# Minibinder variants against a YncE family protein

The target is a YncE family protein from unclassified Candidatus Altiarchaeales, possibly a single domain of it.

Target sequence: MDLHDPTNPKHIATARGAGYPNFLDGATGVTVDGKYAYVVAMYDNSLTIFDISDPTAPLYVGNVHCIGSPSYLEGASWIDVSGGYAYVTSARDNALSVFDVSDPSDPTLVDTIHGAGAPNFLKGAWSVDVSGGYVYVASFEDASLSVFKVITK

Starting binder: LLEPFDEREIEVTFPDPAEGERTRVYLDGRLIFESEPVRSEPALREALHEAVRAVREVLDAERQ

All structures here are computed, and each effect on binding is inferred from the modelled interface rather than measured.

## Helix, loop and strand contacts

Trial 1 makes the change V55→E in the binder's helix, where valine rests against the target's Y136 and L145. The predicted effect is strongly negative. The variant has no reliable placement on the target, probably because burying a carboxylate against these nonpolar surfaces costs too much.

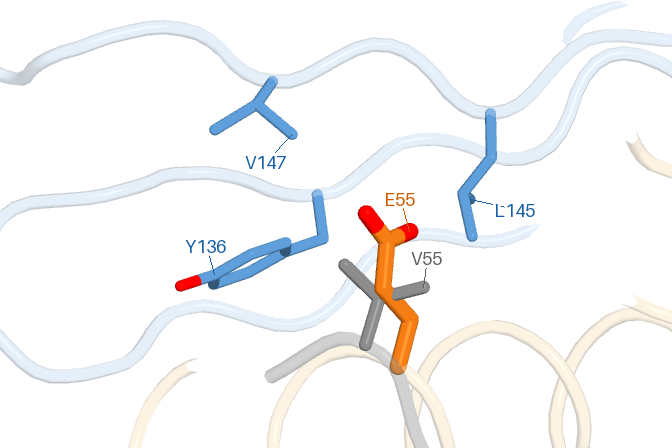
V55→E near the target's Y136, L145 and V147, with the old side chain gray, the new one orange and target residues blue. Throughout, dashed lines are the polar contacts of just the one model drawn; the discussion ignores those that don't recur across predictions.

Trial 2 is F14→L, in a binder loop whose phenylalanine touches the target's S139, F140 and A143. The predicted effect is neutral, so the starting design remains the parent sequence. Leucine loses S139 but keeps F140 and A143, suggesting that an aliphatic group serves about as well as a ring.

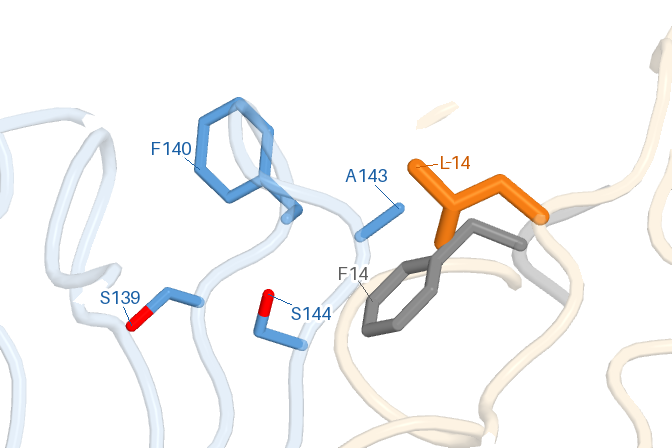
F14→L beside the target's S139, F140 and A143.

Trial 3 combines L2→D + E3→W + F5→Q + R56→Y. The binder's L2 lies among the target's L96, V98, I113, F148 and V150, while E3 and F5 form backbone hydrogen bonds with its K149 and V147. The binder's R56 makes a salt bridge to target D129. Together the changes have a large negative predicted effect, and no dependable complex emerges. Lost hydrophobic packing or the missing salt bridge could be responsible, but this trial cannot separate them.

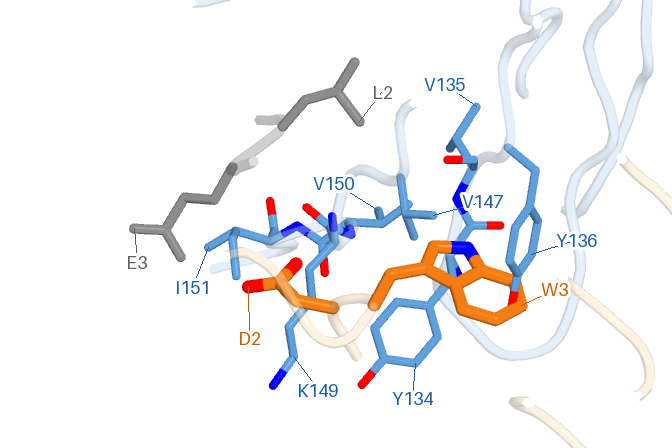
L2→D + E3→W, with the variant overlaid on the parent's pose, near the target's V147, K149, V150 and I151.

Trial 4 tests R63→M at the helix's end, where arginine leans on the target's Y134. The prediction shows essentially no effect. Methionine keeps that contact, and the binder's L59 now reaches target Y136. A long, flexible side chain seems sufficient even without charge.

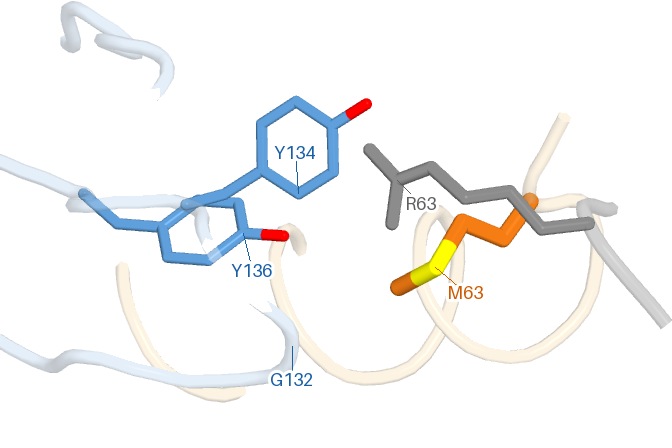
R63→M with the target's Y134 and Y136.

## The N-terminal strand and adjoining loop

Trial 5 reverses a charge with E3→K. The glutamate pairs through its backbone with the target's K149 and touches I151. The predicted effect is negligible. Lysine preserves the backbone bond, while the binder's L1 takes over target I151 and leaves V98. This position probably works mainly through its backbone.

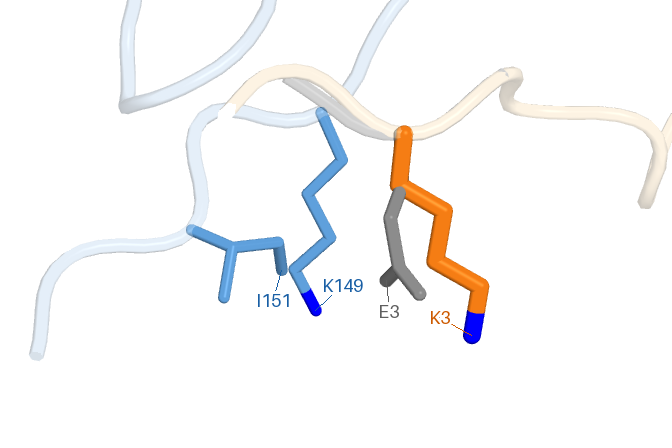
E3→K alongside the target's K149 and I151.

Trial 6 is L1→N. This leucine touches the target's V98, V110, D111, V150 and T152, and its backbone bonds to D111 and I151. The predicted effect is again neutral. Asparagine retains only the I151 bond, and binder L59 gains target Y136. Packing at this chain end apparently matters less than its extent suggests.

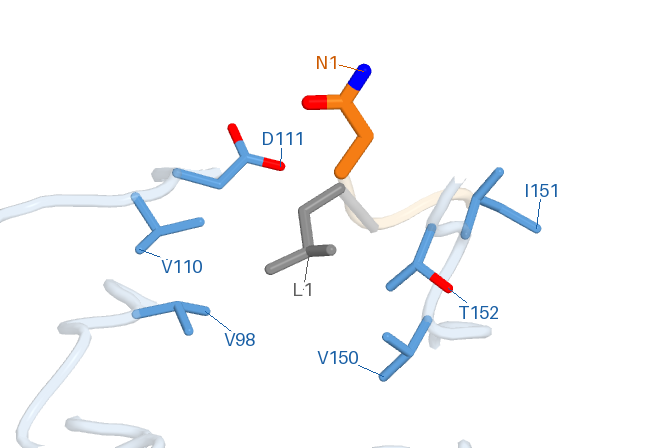
L1→N among the target's V98, D111, V150 and I151.

In trial 7, F5→D replaces a ring that contacts the target's Y134, V147 and F148, at a position backbone-bonded to V147. The predicted effect is positive, and this variant becomes the parent sequence. Aspartate keeps the same contacts, so they do not explain the gain. A short polar side chain may suit the loop, or the charge may complement the target's nearby K149, though no salt bridge appears.

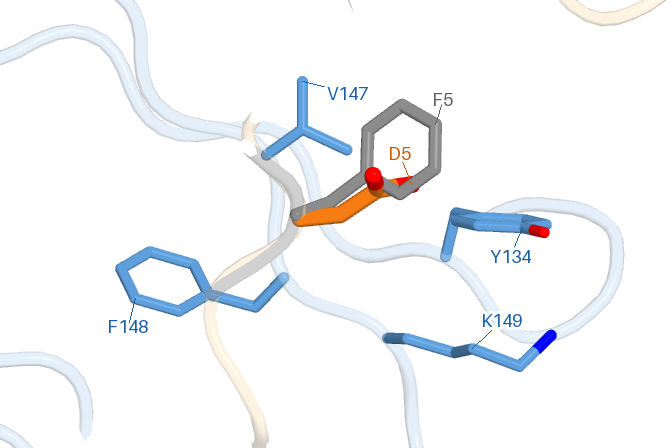
F5→D near the target's Y134, V147, F148 and K149.

Trial 8, D6→N, removes a charge from a loop residue with no lasting hold on the target. No appreciable effect is predicted. Asparagine also stays clear, which likely explains the indifference.

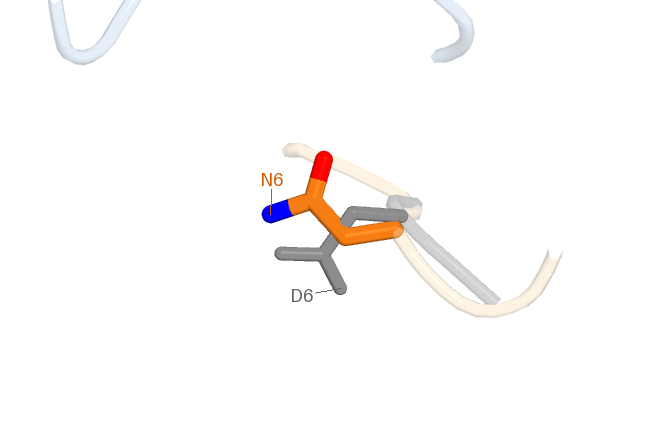
D6→N, with no target residue close enough to show.

## Outlying positions and the N-terminal loop

Trial 9 makes E57→R at a helix position that does not engage the target. The predicted effect is neutral. Arginine finds no partner either, so the sign of this charge seems unimportant.

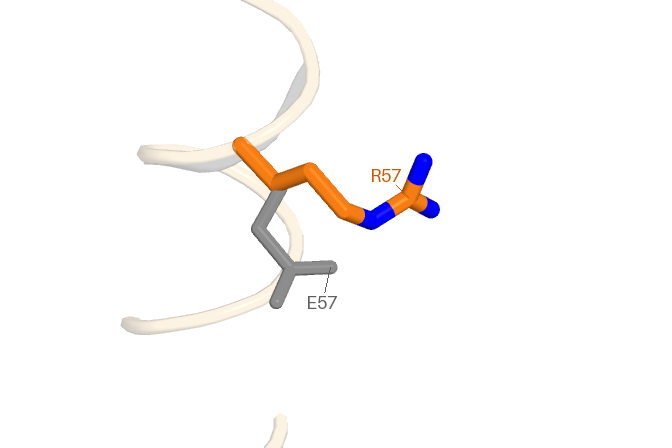
E57→R, with no target residue nearby.

Trial 10 returns to the loop with D5→L, where aspartate touches the target's Y134, V147 and F148. Here the predicted effect is negative, and D5 stays. Leucine holds Y134, V147 and the backbone bond but loses F148. Since phenylalanine reached F148 and also trailed aspartate, a preference for a small or acidic residue fits better than that lost contact alone.

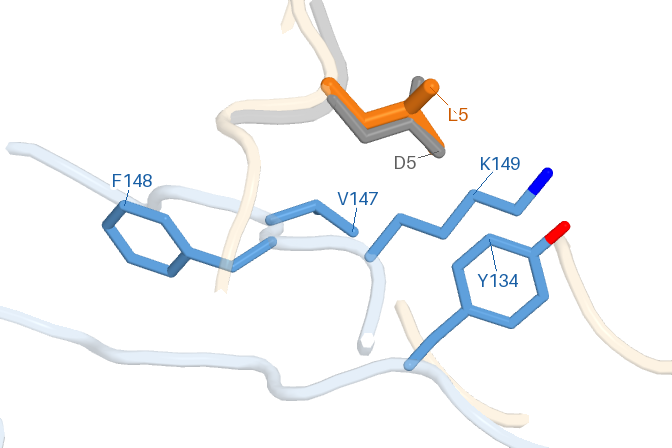
D5→L beside the target's Y134, V147 and F148.

Trial 11 is E11→R, on the binder's second strand and out of regular contact with the target. The change is neutral in the prediction. Arginine likewise remains unengaged, probably leaving the interface undisturbed.

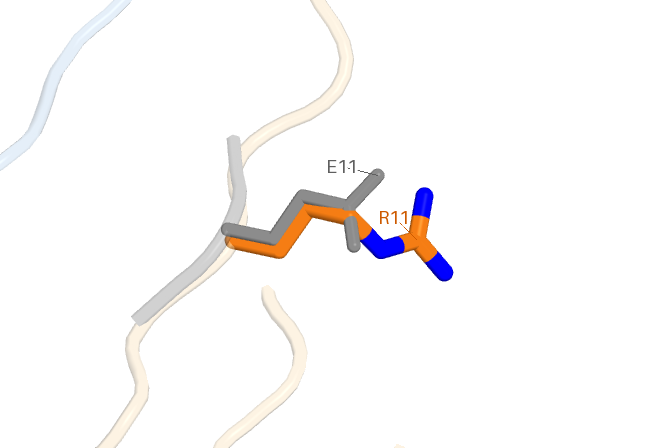
E11→R, with no target residue within drawing range.

## Along the helix

Trial 12, A51→G, removes a methyl group that only grazes the target's L145. The predicted effect is negative. Glycine remains marginally in touch with L145, so the cost may lie within the binder, as glycine tends to destabilize helices.

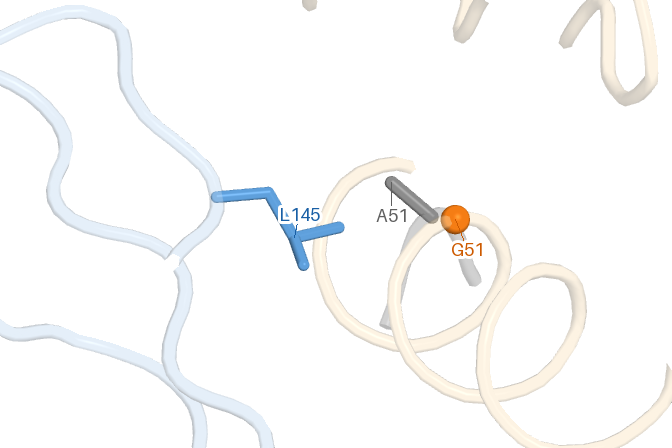
A51→G opposite the target's L145.

Trial 13 lengthens a side chain with D60→E, where aspartate hydrogen-bonds to the target's S131. The predicted effect is about nil. Glutamate makes the same bond, suggesting that either reach will do.

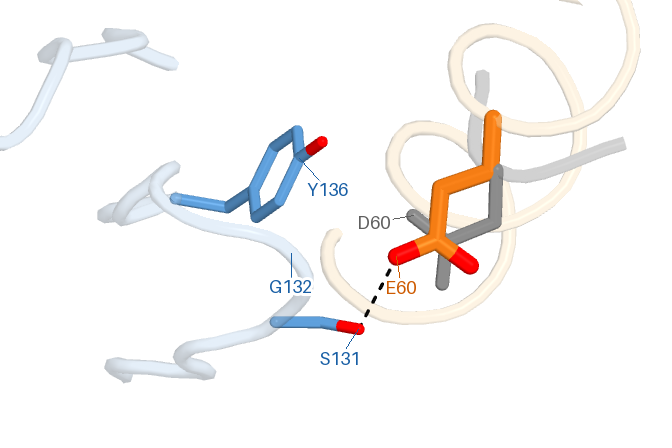
D60→E near the target's S131, G132 and Y136.

Trial 14 is V52→I. The valine nestles among the target's D129, Y136, A138 and L145. A negative effect is predicted. Isoleucine keeps all of these and adds target S127, but the extra carbon probably crowds a site that valine already fills.

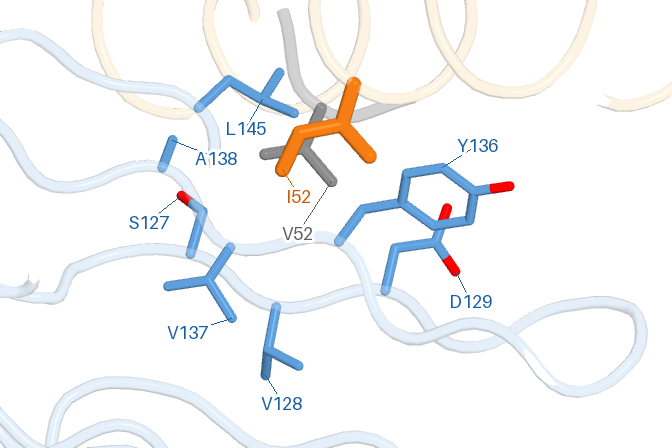
V52→I surrounded by the target's S127, D129, Y136, A138 and L145.

Trial 15 introduces L44→P, where leucine brushes the target's F140. Its predicted effect is negative too. Proline leaves the target, and the binder's F14 also loses F140, although binder L1 gains target V110. Proline may distort the helix and loosen the packing around F140.

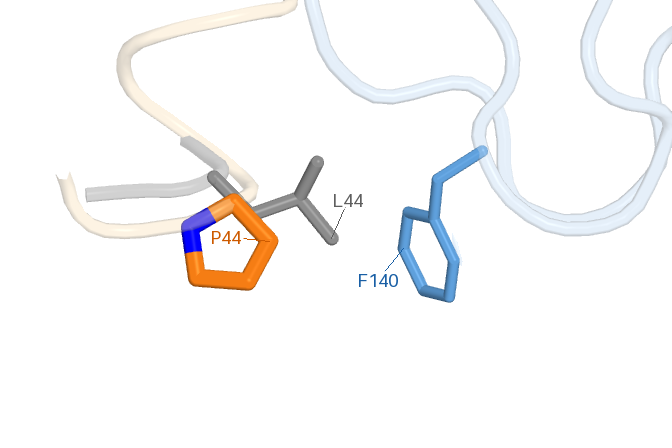
L44→P next to the target's F140.

## The two ends of the binder

Trial 16 takes L2→D alone. The leucine sits against the target's L96, V98, F148 and V150, with a backbone bond to D111. The predicted effect is severely negative, with no trustworthy binding pose. A charge in this hydrophobic pocket is the likely cause, and this change could by itself account for trial 3.

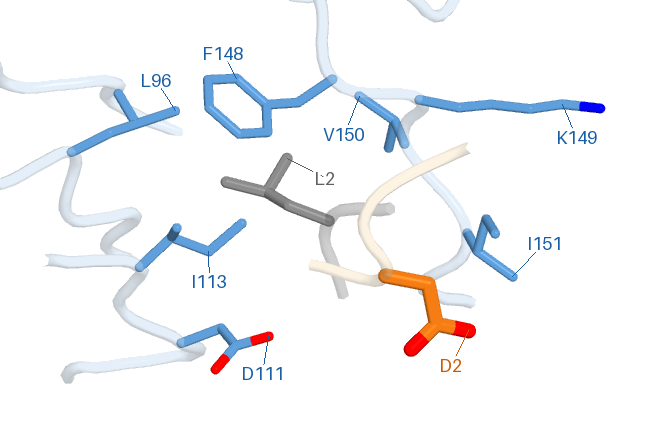
L2→D amid the target's L96, D111, F148 and V150.

Trial 17 is R63→L. In the present parent sequence, arginine touches the target's Y134 and also hydrogen-bonds to Y136. The predicted effect is large and negative, and the binder can no longer be placed with confidence. Losing the hydrogen bond is an incomplete explanation, because methionine was tolerated, albeit in an earlier parent. Leucine's shorter, branched shape may fit poorly against the tyrosines.

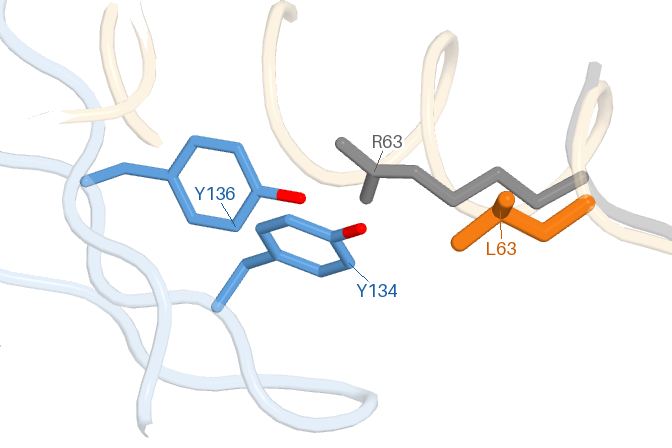
R63→L by the target's Y134 and Y136.

## The middle of the helix and outlying positions

Trial 18, L48→G, removes a side chain that lies against the target's A138 and F140. The predicted effect is positive, giving a new parent sequence. Glycine only skims S127, A138 and F140, but the binder's H49 gains a backbone hydrogen bond to target S127. Binder V52 also reaches S127, and binder V12 meets target S144. Removing bulk seems to let the helix settle closer, outweighing the glycine penalty suspected at position 51.

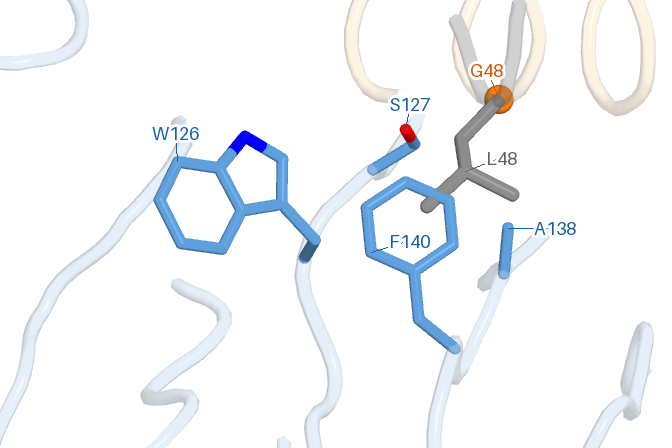
L48→G facing the target's W126, S127, A138 and F140.

Trial 19 combines D6→N + E9→D + E11→R + R53→W. The binder's D6, E9 and E11 make no sustained contact, and R53 just grazes the target's D129. The combined predicted effect is positive, and all four changes carry forward. Tryptophan still only skims D129 and the others stay unengaged, while binder L1 gains target Y85 and binder V52 loses target S127. These shifts offer no clear explanation. D6→N and E11→R were each neutral in an earlier parent, but no single change can be credited.

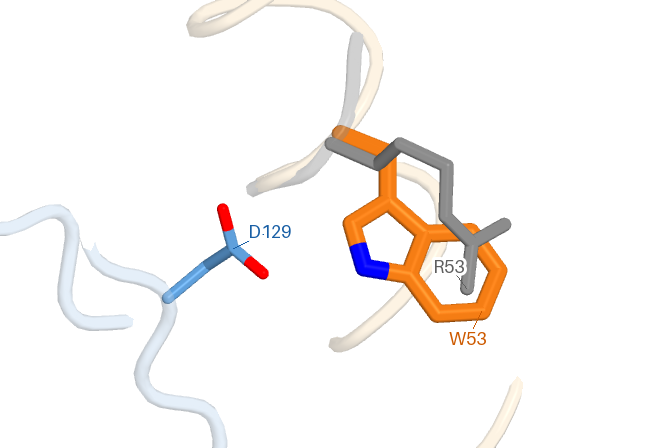
R53→W near the target's D129.

## What the target wants from a binder

The best design overall comes from trial 19 and carries F5→D + D6→N + E9→D + E11→R + L48→G + R53→W. Its modelled interface is confident, and its predicted binding is far better than the start's.

Final binder: LLEPDNERDIRVTFPDPAEGERTRVYLDGRLIFESEPVRSEPALREAGHEAVWAVREVLDAERQ

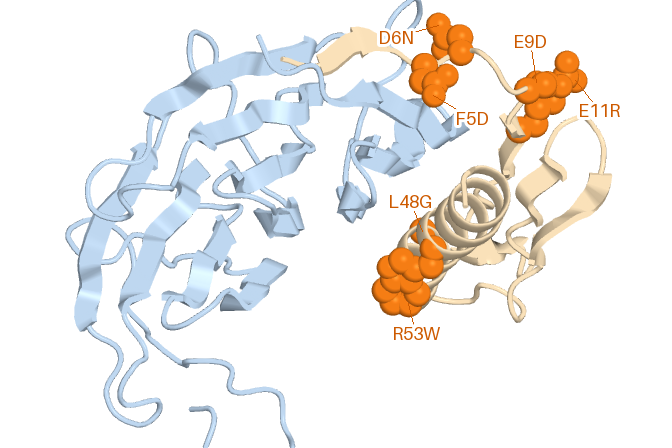
The whole final complex, with the target pale blue, the binder pale orange and side chains that differ from the start as orange spheres.

The predictions favor a binder whose N-terminal segment pairs through its backbone with the target's V147, K149 and I151. Binder L2 anchors it in the pocket of target L96, V98, F148 and V150. Binder positions 1 and 3 tolerate polar replacements, and position 5 prefers aspartate to phenylalanine or leucine.

On the binder's helix, they favor small nonpolar residues, V52 and V55, over the target's Y136 and L145, with alanine at 51 and glycine at 48. Around these, binder H49 bonds to target S127 and binder R56 pairs with target D129, though neither was tested alone. Either acid at binder position 60 reaches target S131. Position 63 appears to need a long, flexible side chain beside target Y134, and position 14 accepts phenylalanine or leucine against target F140.

The predictions argue against acids at binder positions 2 and 55, extra bulk at 52, proline at 44, glycine at 51 and leucine at 63. They reward close fit more consistently than larger hydrophobic side chains.